Biochemist: The target is a helix-turn-helix transcriptional regulator from Planococcaceae: MKESLQALLKRKRDLLQLSQQEIADQAGITRQFYGMVECGERKPSVPVAQKLAIVLEVEWTVFFESESNLKLLINKIS

The starting nanobody, numbered sequentially along its chain, is: QVQLVESGGGLVQAEGSLRLSCLVSGDFFSLNDMGWYRQAPGKQREFVARIASGGYLLYADSVRGRFTISKDNSKKTLYLQMGSLQPEDTAVYYCRLGDGGAYWGQGTQVTVSS

Co-folded model of the target and the binder:
């Protein structure tokens, strides 16, 4: 599980003031699947990652980055 | 300091059309991320349509093909053209601006009678 990915995605969702359901609806996936992606239990396919990137205003590669790279990204946005 | 004011709602017969407008005023940085959401009585707010940063258009499945989102940056106005309206589209429609956070309008009522 990637703690840094969860922190990044929760921060982005909070800034957007959108619910998990609203994020999932925009990405064309279920809320339950989005929840698993957000907590790091599931990796999305590349097409889903690209849609989520648009929805959450992140780079799509964050879903596949190493924990160390994610920590660097989170520190930059702190 | 940023205000969003929706207008264009009202009562319309099923299969009818309405055009919603959302005027943005105040001290904003950009209009790159704007969208429409709606809330029916007793339900959670749900996504309708969005022009996300980069110009990407997103629609909820329930409105795809019937609703069209657009904006006119020179008039600082977001639009939602709603066609083939059904009673299930009855809700308060809210405009959202994403600009370093989120700004929401107070909403405009759309009521579709059968």
């Amino acid at each position: 599980m990637k703690e840094s990915l969860q922190a990044l995605l929760k921060r982005k969702r909070d800034l957007l003031q959108l619910s998990q359901q609203e994020i999932a609806d925009q990405a064309g996936i279920t809320r339950q699947f989005y929840g698993m992606v957000e907590c790091g239990e599931r990796k999305p396919s590349v097409p889903v990652a690209q849609k989520l990137a648009i929805v959450l205003e992140v780079e799509w590669t964050v879903f596949f980055e190493s924990e160390s790279n994610l920590k660097l990204l989170i520190n930059k946005i702190s | 300091q940023v205000q969003l004011v929706e207008s264009g709602g009202g009562l319309v017969q099923a299969e009818g059309s309405l055009r919603l407008s959302c005027l943005v005023s105040g001290d904003f940085f950009s209009l790159n991320d704007m969208g429409w959401y709606r809330q029916a009585p007793g339900k959670q707010r749900e996504f309708v349509a969005r022009i996300a940063s980069g110009g990407y258009l997103l629609y909820a499945d329930s409105v795809r093909g019937r609703f069209t989102i657009s904006k006119d940056n020179s008039k600082k106005t977001l639009y939602l053209q709603m066609g083939s309206l059904q009673p299930e589209d009855t809700a308060v429609y809210y405009c959202r601006l994403g600009d370093g956070g989120a700004y929401w309008g107070q909403g405009t009522q759309v009521t579709v009678s059968s």

Structural biologist: All structures and binding outcomes here are computed predictions, not measurements.

Biochemist: The first step combines D33E, R50E, S53T and R96Y. Binder Asp33 lies near target Glu57, which makes a salt bridge with binder Arg50 and a hydrogen bond with Ser53. Arg50 also hydrogen-bonds to target Gln26 and the Val55 backbone, and binder Arg96 to target Leu16's backbone. Is this predicted to strengthen or weaken binding?

Structural biologist: To weaken it greatly. No reliable complex emerges, and no single mutation can be blamed.

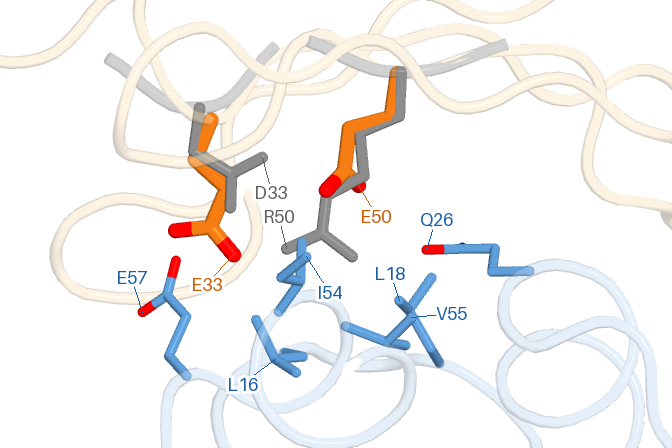
R50E and D33E are overlaid on the earlier pose near target Gln26, Val55 and Glu57, with old side chains gray, new ones orange and target residues blue. Throughout, dashed lines are the polar contacts of just the one model drawn; a bond that most other predictions lack is treated as absent in the text.

Biochemist: Next come S53T, Y56F, R96L and G101R, where the old residues meet target Glu57, Ile54, Leu16 and, faintly, Leu15, respectively. Harmful or helpful?

Structural biologist: Very harmful, apparently. The prediction leaves the binder's placement uncertain, so contacts can't tell us why.

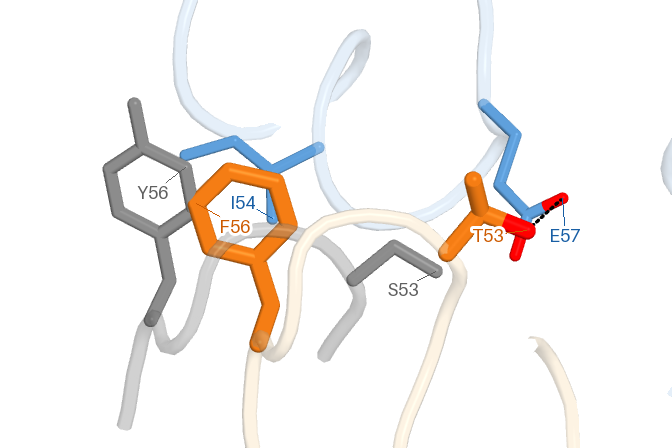
S53T and Y56F are shown with target Ile54 and Glu57.

Biochemist: Binder Ser53, Tyr56 and Gly101 have those same neighbours, and Ala102 rests against target Gln17. After S53R, Y56P, G101L and A102S, how well does it bind?

Structural biologist: Probably far less well, with no dependable modelled arrangement. Proline might distort CDR2, but its effect isn't isolated.

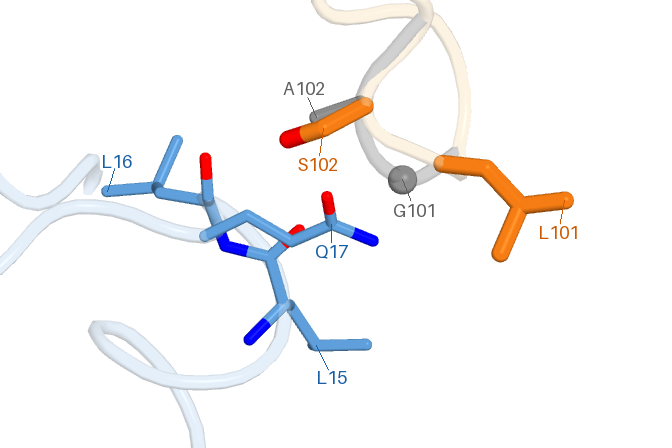
A102S and G101L are overlaid near target Leu15, Leu16 and Gln17.

Biochemist: Binder Arg96 both leans on target Leu16 and bonds to its backbone. Would R96I alone leave binding unaffected?

Structural biologist: No, predicted binding drops sharply, and no clear complex remains. Isoleucine's side chain cannot donate that hydrogen bond, which likely matters.

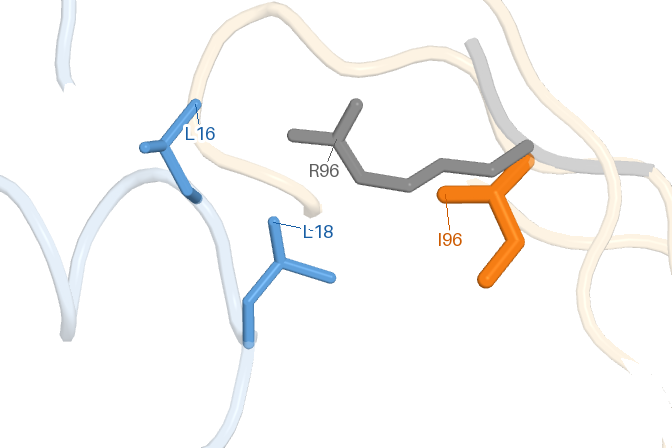
R96I is overlaid near target Leu16 and Leu18.

Biochemist: Binder Ser53, in CDR2, hydrogen-bonds to target Glu57. Does S53D reduce affinity?

Structural biologist: No, predicted affinity increases, making this the running best. Asp53 loses the hydrogen bond and puts a negative charge near the acidic Glu57, so the contacts don't explain the gain.

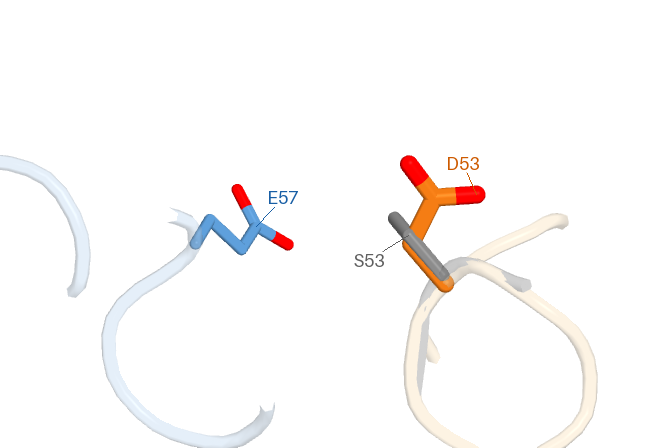
S53D is shown with target Glu57.

Biochemist: With Asp53 carried forward, take R50L, A52I, R96M and G100F. The arginines bond to target Gln26, Val55, Glu57 and Leu16, while binder Ala52 and Gly100 graze target Ile54 and Leu15. Is binding predicted to strengthen or weaken?

Structural biologist: To weaken severely, without a settled binding mode. Losing both arginines' polar contacts is a plausible cause.

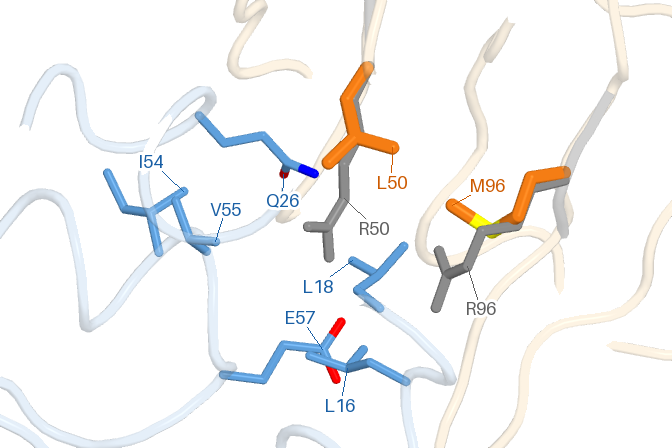
R50L and R96M are overlaid near target Leu16, Gln26, Val55 and Glu57.

Biochemist: R50Y alone replaces the binder's link between target Gln26, Val55 and Glu57. Is it harmful or helpful?

Structural biologist: Very harmful, the prediction suggests, with no trustworthy placement. Tyrosine presumably cannot replace arginine's charged group, which donates hydrogen bonds in several directions.

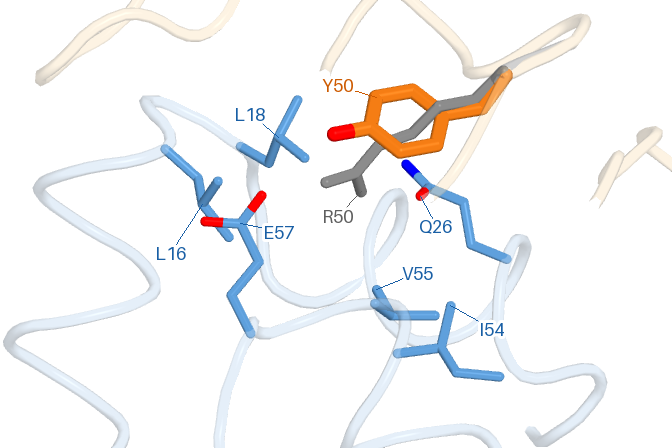
R50Y is overlaid near target Gln26, Val55 and Glu57.

Biochemist: Binder Ala52 only brushes target Ile54. After A52R, how well does the nanobody bind?

Structural biologist: Much less well, by prediction. Arg52 presses against Ile54, and binder Leu58 gains target Gln26, but binder Phe47, Arg96 and Trp104 lose packing against target Asp25, Leu16 and Leu18. The extra bulk may shift the whole interface.

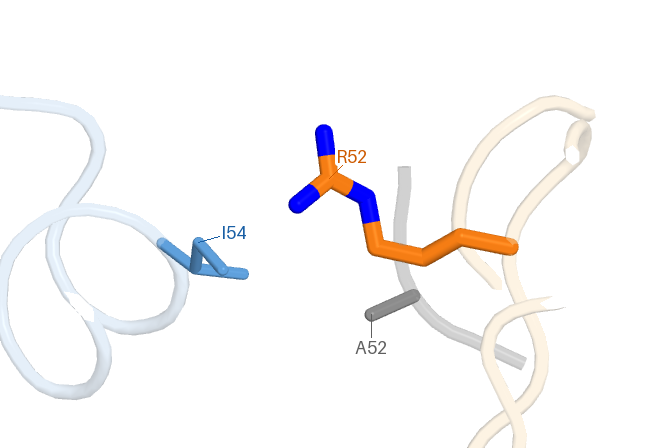
A52R is shown with target Ile54, the old binder laid onto the new pose.

Biochemist: Binder Phe29 and Gly98 have no lasting target contact, Ala52 skims target Ile54, and Asp53 neighbours target Glu57. Would F29P, A52P, D53E and G98I leave binding unaffected?

Structural biologist: No, computed binding falls steeply. Binder Glu53 packs against Glu57 and adds a backbone hydrogen bond, while Ile98 and Leu58 reach target Leu16 and Ile54. However, framework Tyr37 loses packing against target Leu18 and Glu22, and Arg45 its bond to target Gln17's backbone. Those losses may outweigh the gains.

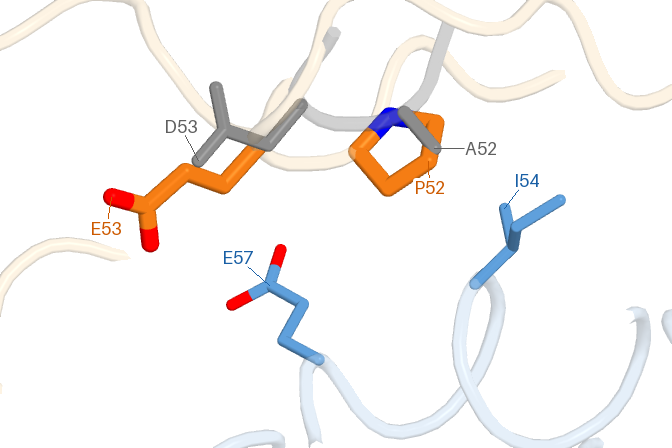
D53E and A52P are shown with target Ile54 and Glu57.

Biochemist: Binder Leu31 and Asn32 lack steady target contacts, Asp53 faces target Glu57, and Leu58 lies against target Lys51. Do L31I, N32D, D53R and L58M reduce affinity?

Structural biologist: No, modelled affinity rises, and all four enter the running best. Arg53 forms a salt bridge with Glu57 as binder Arg50 loses its own. Met58 grazes target Gln26 and Val55, while Ile31 and Asp32 still make no steady contact. The charge pairing may help, but it isn't isolated, and charge cannot explain why aspartate beats serine.

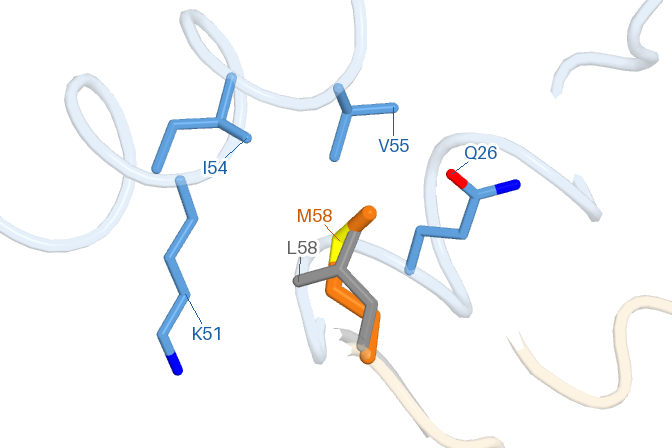
L58M is shown with target Gln26, Lys51, Ile54 and Val55.

Biochemist: The next step is R50N, A52L, Y56R and R96Y. Binder Arg50 holds target Gln26 and Val55, Ala52 and Tyr56 meet target Ile54, and Arg96 meets target Leu16 and Leu18. Is stronger or weaker binding predicted?

Structural biologist: Far weaker, with no well-defined complex. Losing the arginines' hydrogen bonds probably contributes.

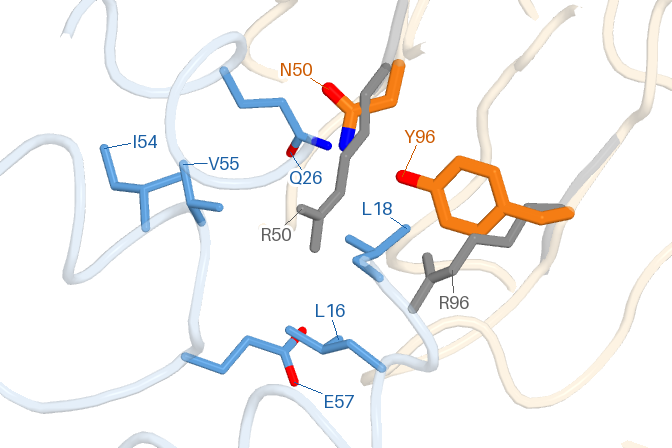
R50N and R96Y are overlaid near target Leu16, Leu18, Gln26 and Val55.

Biochemist: D33I, R50L, R53G and Y56K replace the acid near target Glu57, the bonds to Gln26 and Val55, the Glu57 salt bridge and the Ile54 packing. Harmful or helpful?

Structural biologist: Very harmful, apparently, and no convincing fit is predicted. Stripping CDR2's main contacts could account for that.

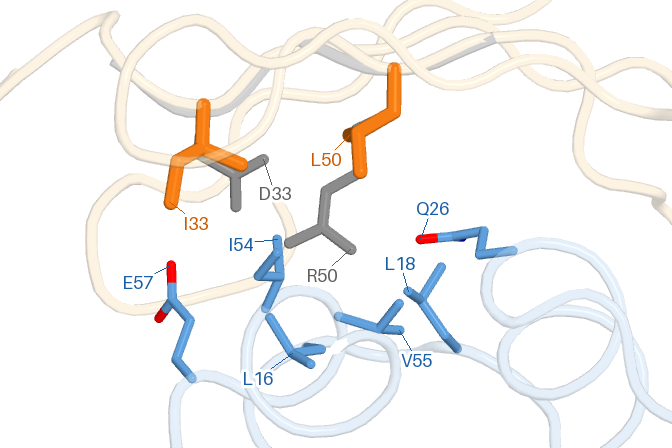
R50L and D33I are overlaid near target Gln26, Val55 and Glu57.

Biochemist: Binder Asp33 neighbours target Glu57, Ala52 brushes target Ile54, Met58 skims target Gln26 and Val55, and Arg96 holds target Leu16 and Leu18. How is binding after D33T, A52F, M58N and R96W?

Structural biologist: Probably far poorer, with the modelled position unresolved. Bulk at 52 and the lost arginine are both suspects.

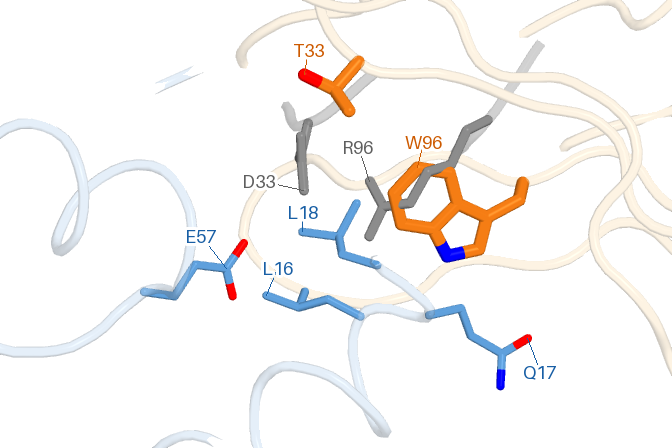
R96W and D33T are shown with target Leu16, Gln17, Leu18 and Glu57.

Biochemist: R50Y, R53N, R96F and A102N replace the arginines bonding to target Gln26, Val55, Glu57 and Leu16, plus the alanine against target Gln17. Would binding be unaffected?

Structural biologist: No, it is expected to plunge, and no credible complex appears. That fits the earlier damage from R50Y alone.

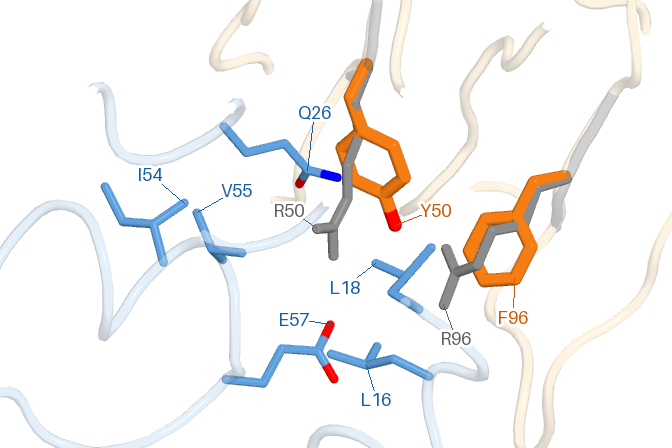
R50Y and R96F are overlaid near target Leu16, Leu18, Gln26 and Val55.

Biochemist: Binder Arg96 bonds to target Leu16's backbone and lies against Leu16 and Leu18. Does R96K reduce affinity?

Structural biologist: No, predicted affinity seems steady, and the running best keeps arginine. Lysine retains the hydrogen bond and Leu18 packing, while binder Ala102 picks up Leu16. A long, positive hydrogen-bond donor appears sufficient.

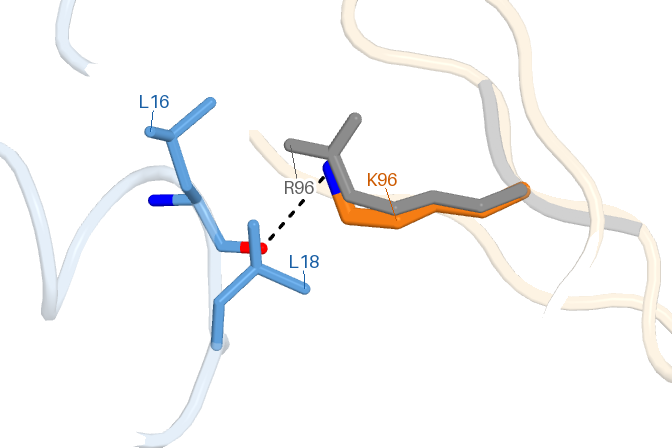
R96K is shown with target Leu16 and Leu18.

Biochemist: Binder Asp33, in CDR1, sits near the like-charged target Glu57. Is D33E harmful or helpful?

Structural biologist: Very harmful, by prediction, with no secure placement. The longer side chain might bring the negative charges closer or crowd its neighbours.

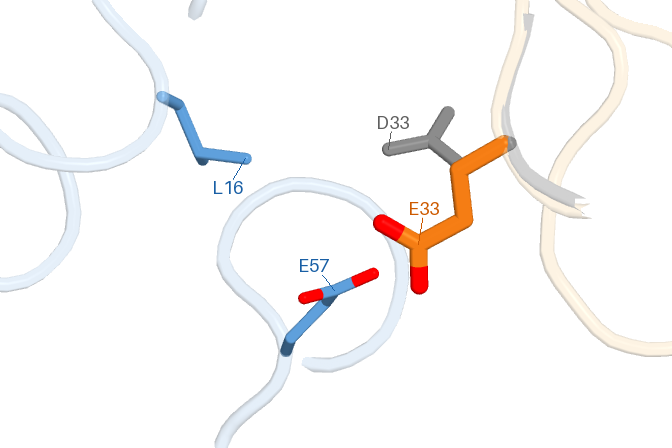
D33E is overlaid near target Leu16 and Glu57.

Biochemist: Binder Arg50 bonds to target Gln26 and Val55, Arg53 pairs with target Glu57, Tyr56 lies against target Ile54, and Arg96 holds target Leu16 and Leu18. After R50A, R53W, Y56M and R96I, how well does the nanobody bind?

Structural biologist: Much less well, the prediction says, with no reliable arrangement. R96I is damaging even alone, and replacing the other two arginines may add to it.

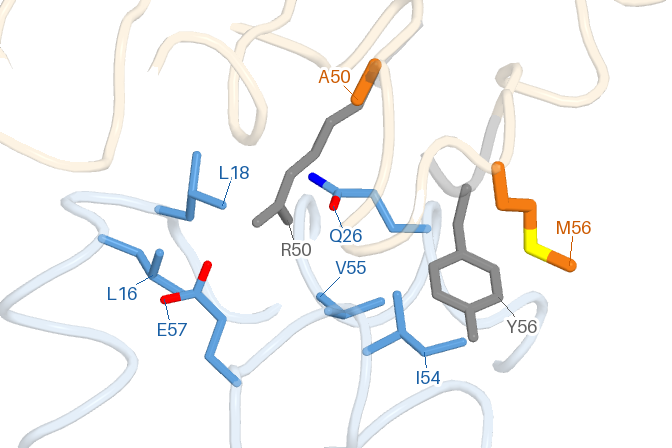
R50A and Y56M are overlaid near target Gln26, Ile54 and Val55.

Biochemist: Binder Ala102, in CDR3, rests on target Gln17. Would A102S leave binding unaffected?

Structural biologist: No, predicted binding drops heavily, so the running best keeps Ala102. Serine leaves Gln17 and merely grazes target Leu15, while binder Arg96 loses target Leu18. A hydroxyl may suit this spot poorly.

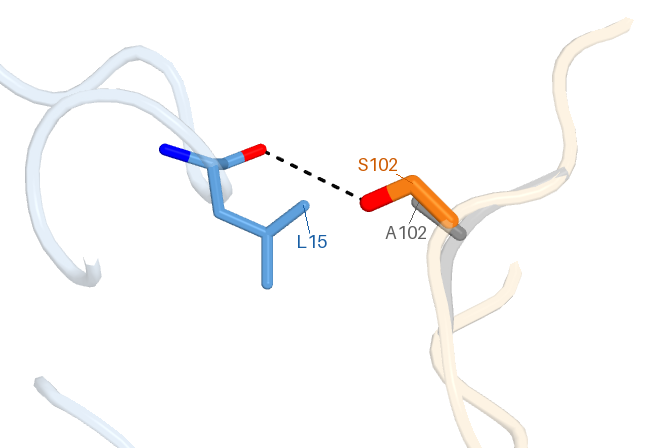
A102S is shown with target Leu15, the old binder laid onto the new pose.

Biochemist: Which design is best overall?

Structural biologist: The one carrying L31I, N32D, S53R and L58M, predicted to bind far better than the start: QVQLVESGGGLVQAEGSLRLSCLVSGDFFSIDDMGWYRQAPGKQREFVARIARGGYLMYADSVRGRFTISKDNSKKTLYLQMGSLQPEDTAVYYCRLGDGGAYWGQGTQVTVSS

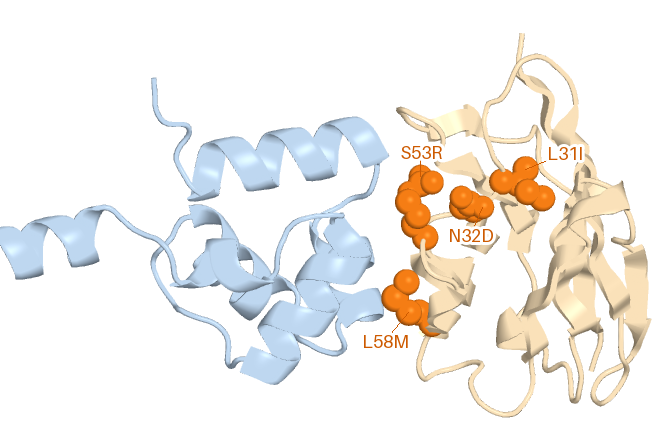
The final complex shows the target in pale blue, the binder in pale orange and changed side chains as orange spheres.

Biochemist: What does this target want from a binder?

Structural biologist: The predictions favor long, positive hydrogen-bond donors: Arg50 for target Gln26 and the Val55 backbone, and arginine or lysine at 96 for the backbone of target Leu16. Binder Arg53 pairs with target Glu57, though aspartate also does well there. The predictions also favor keeping framework Tyr37, Arg45, Phe47 and Trp104 against the target's Gln17 to Gln26 stretch, and binder Tyr56 against target Ile54. They prefer small alanines at binder positions 52 and 102, and argue against lengthening Asp33 or putting hydrophobic or aromatic side chains at 50 and 96.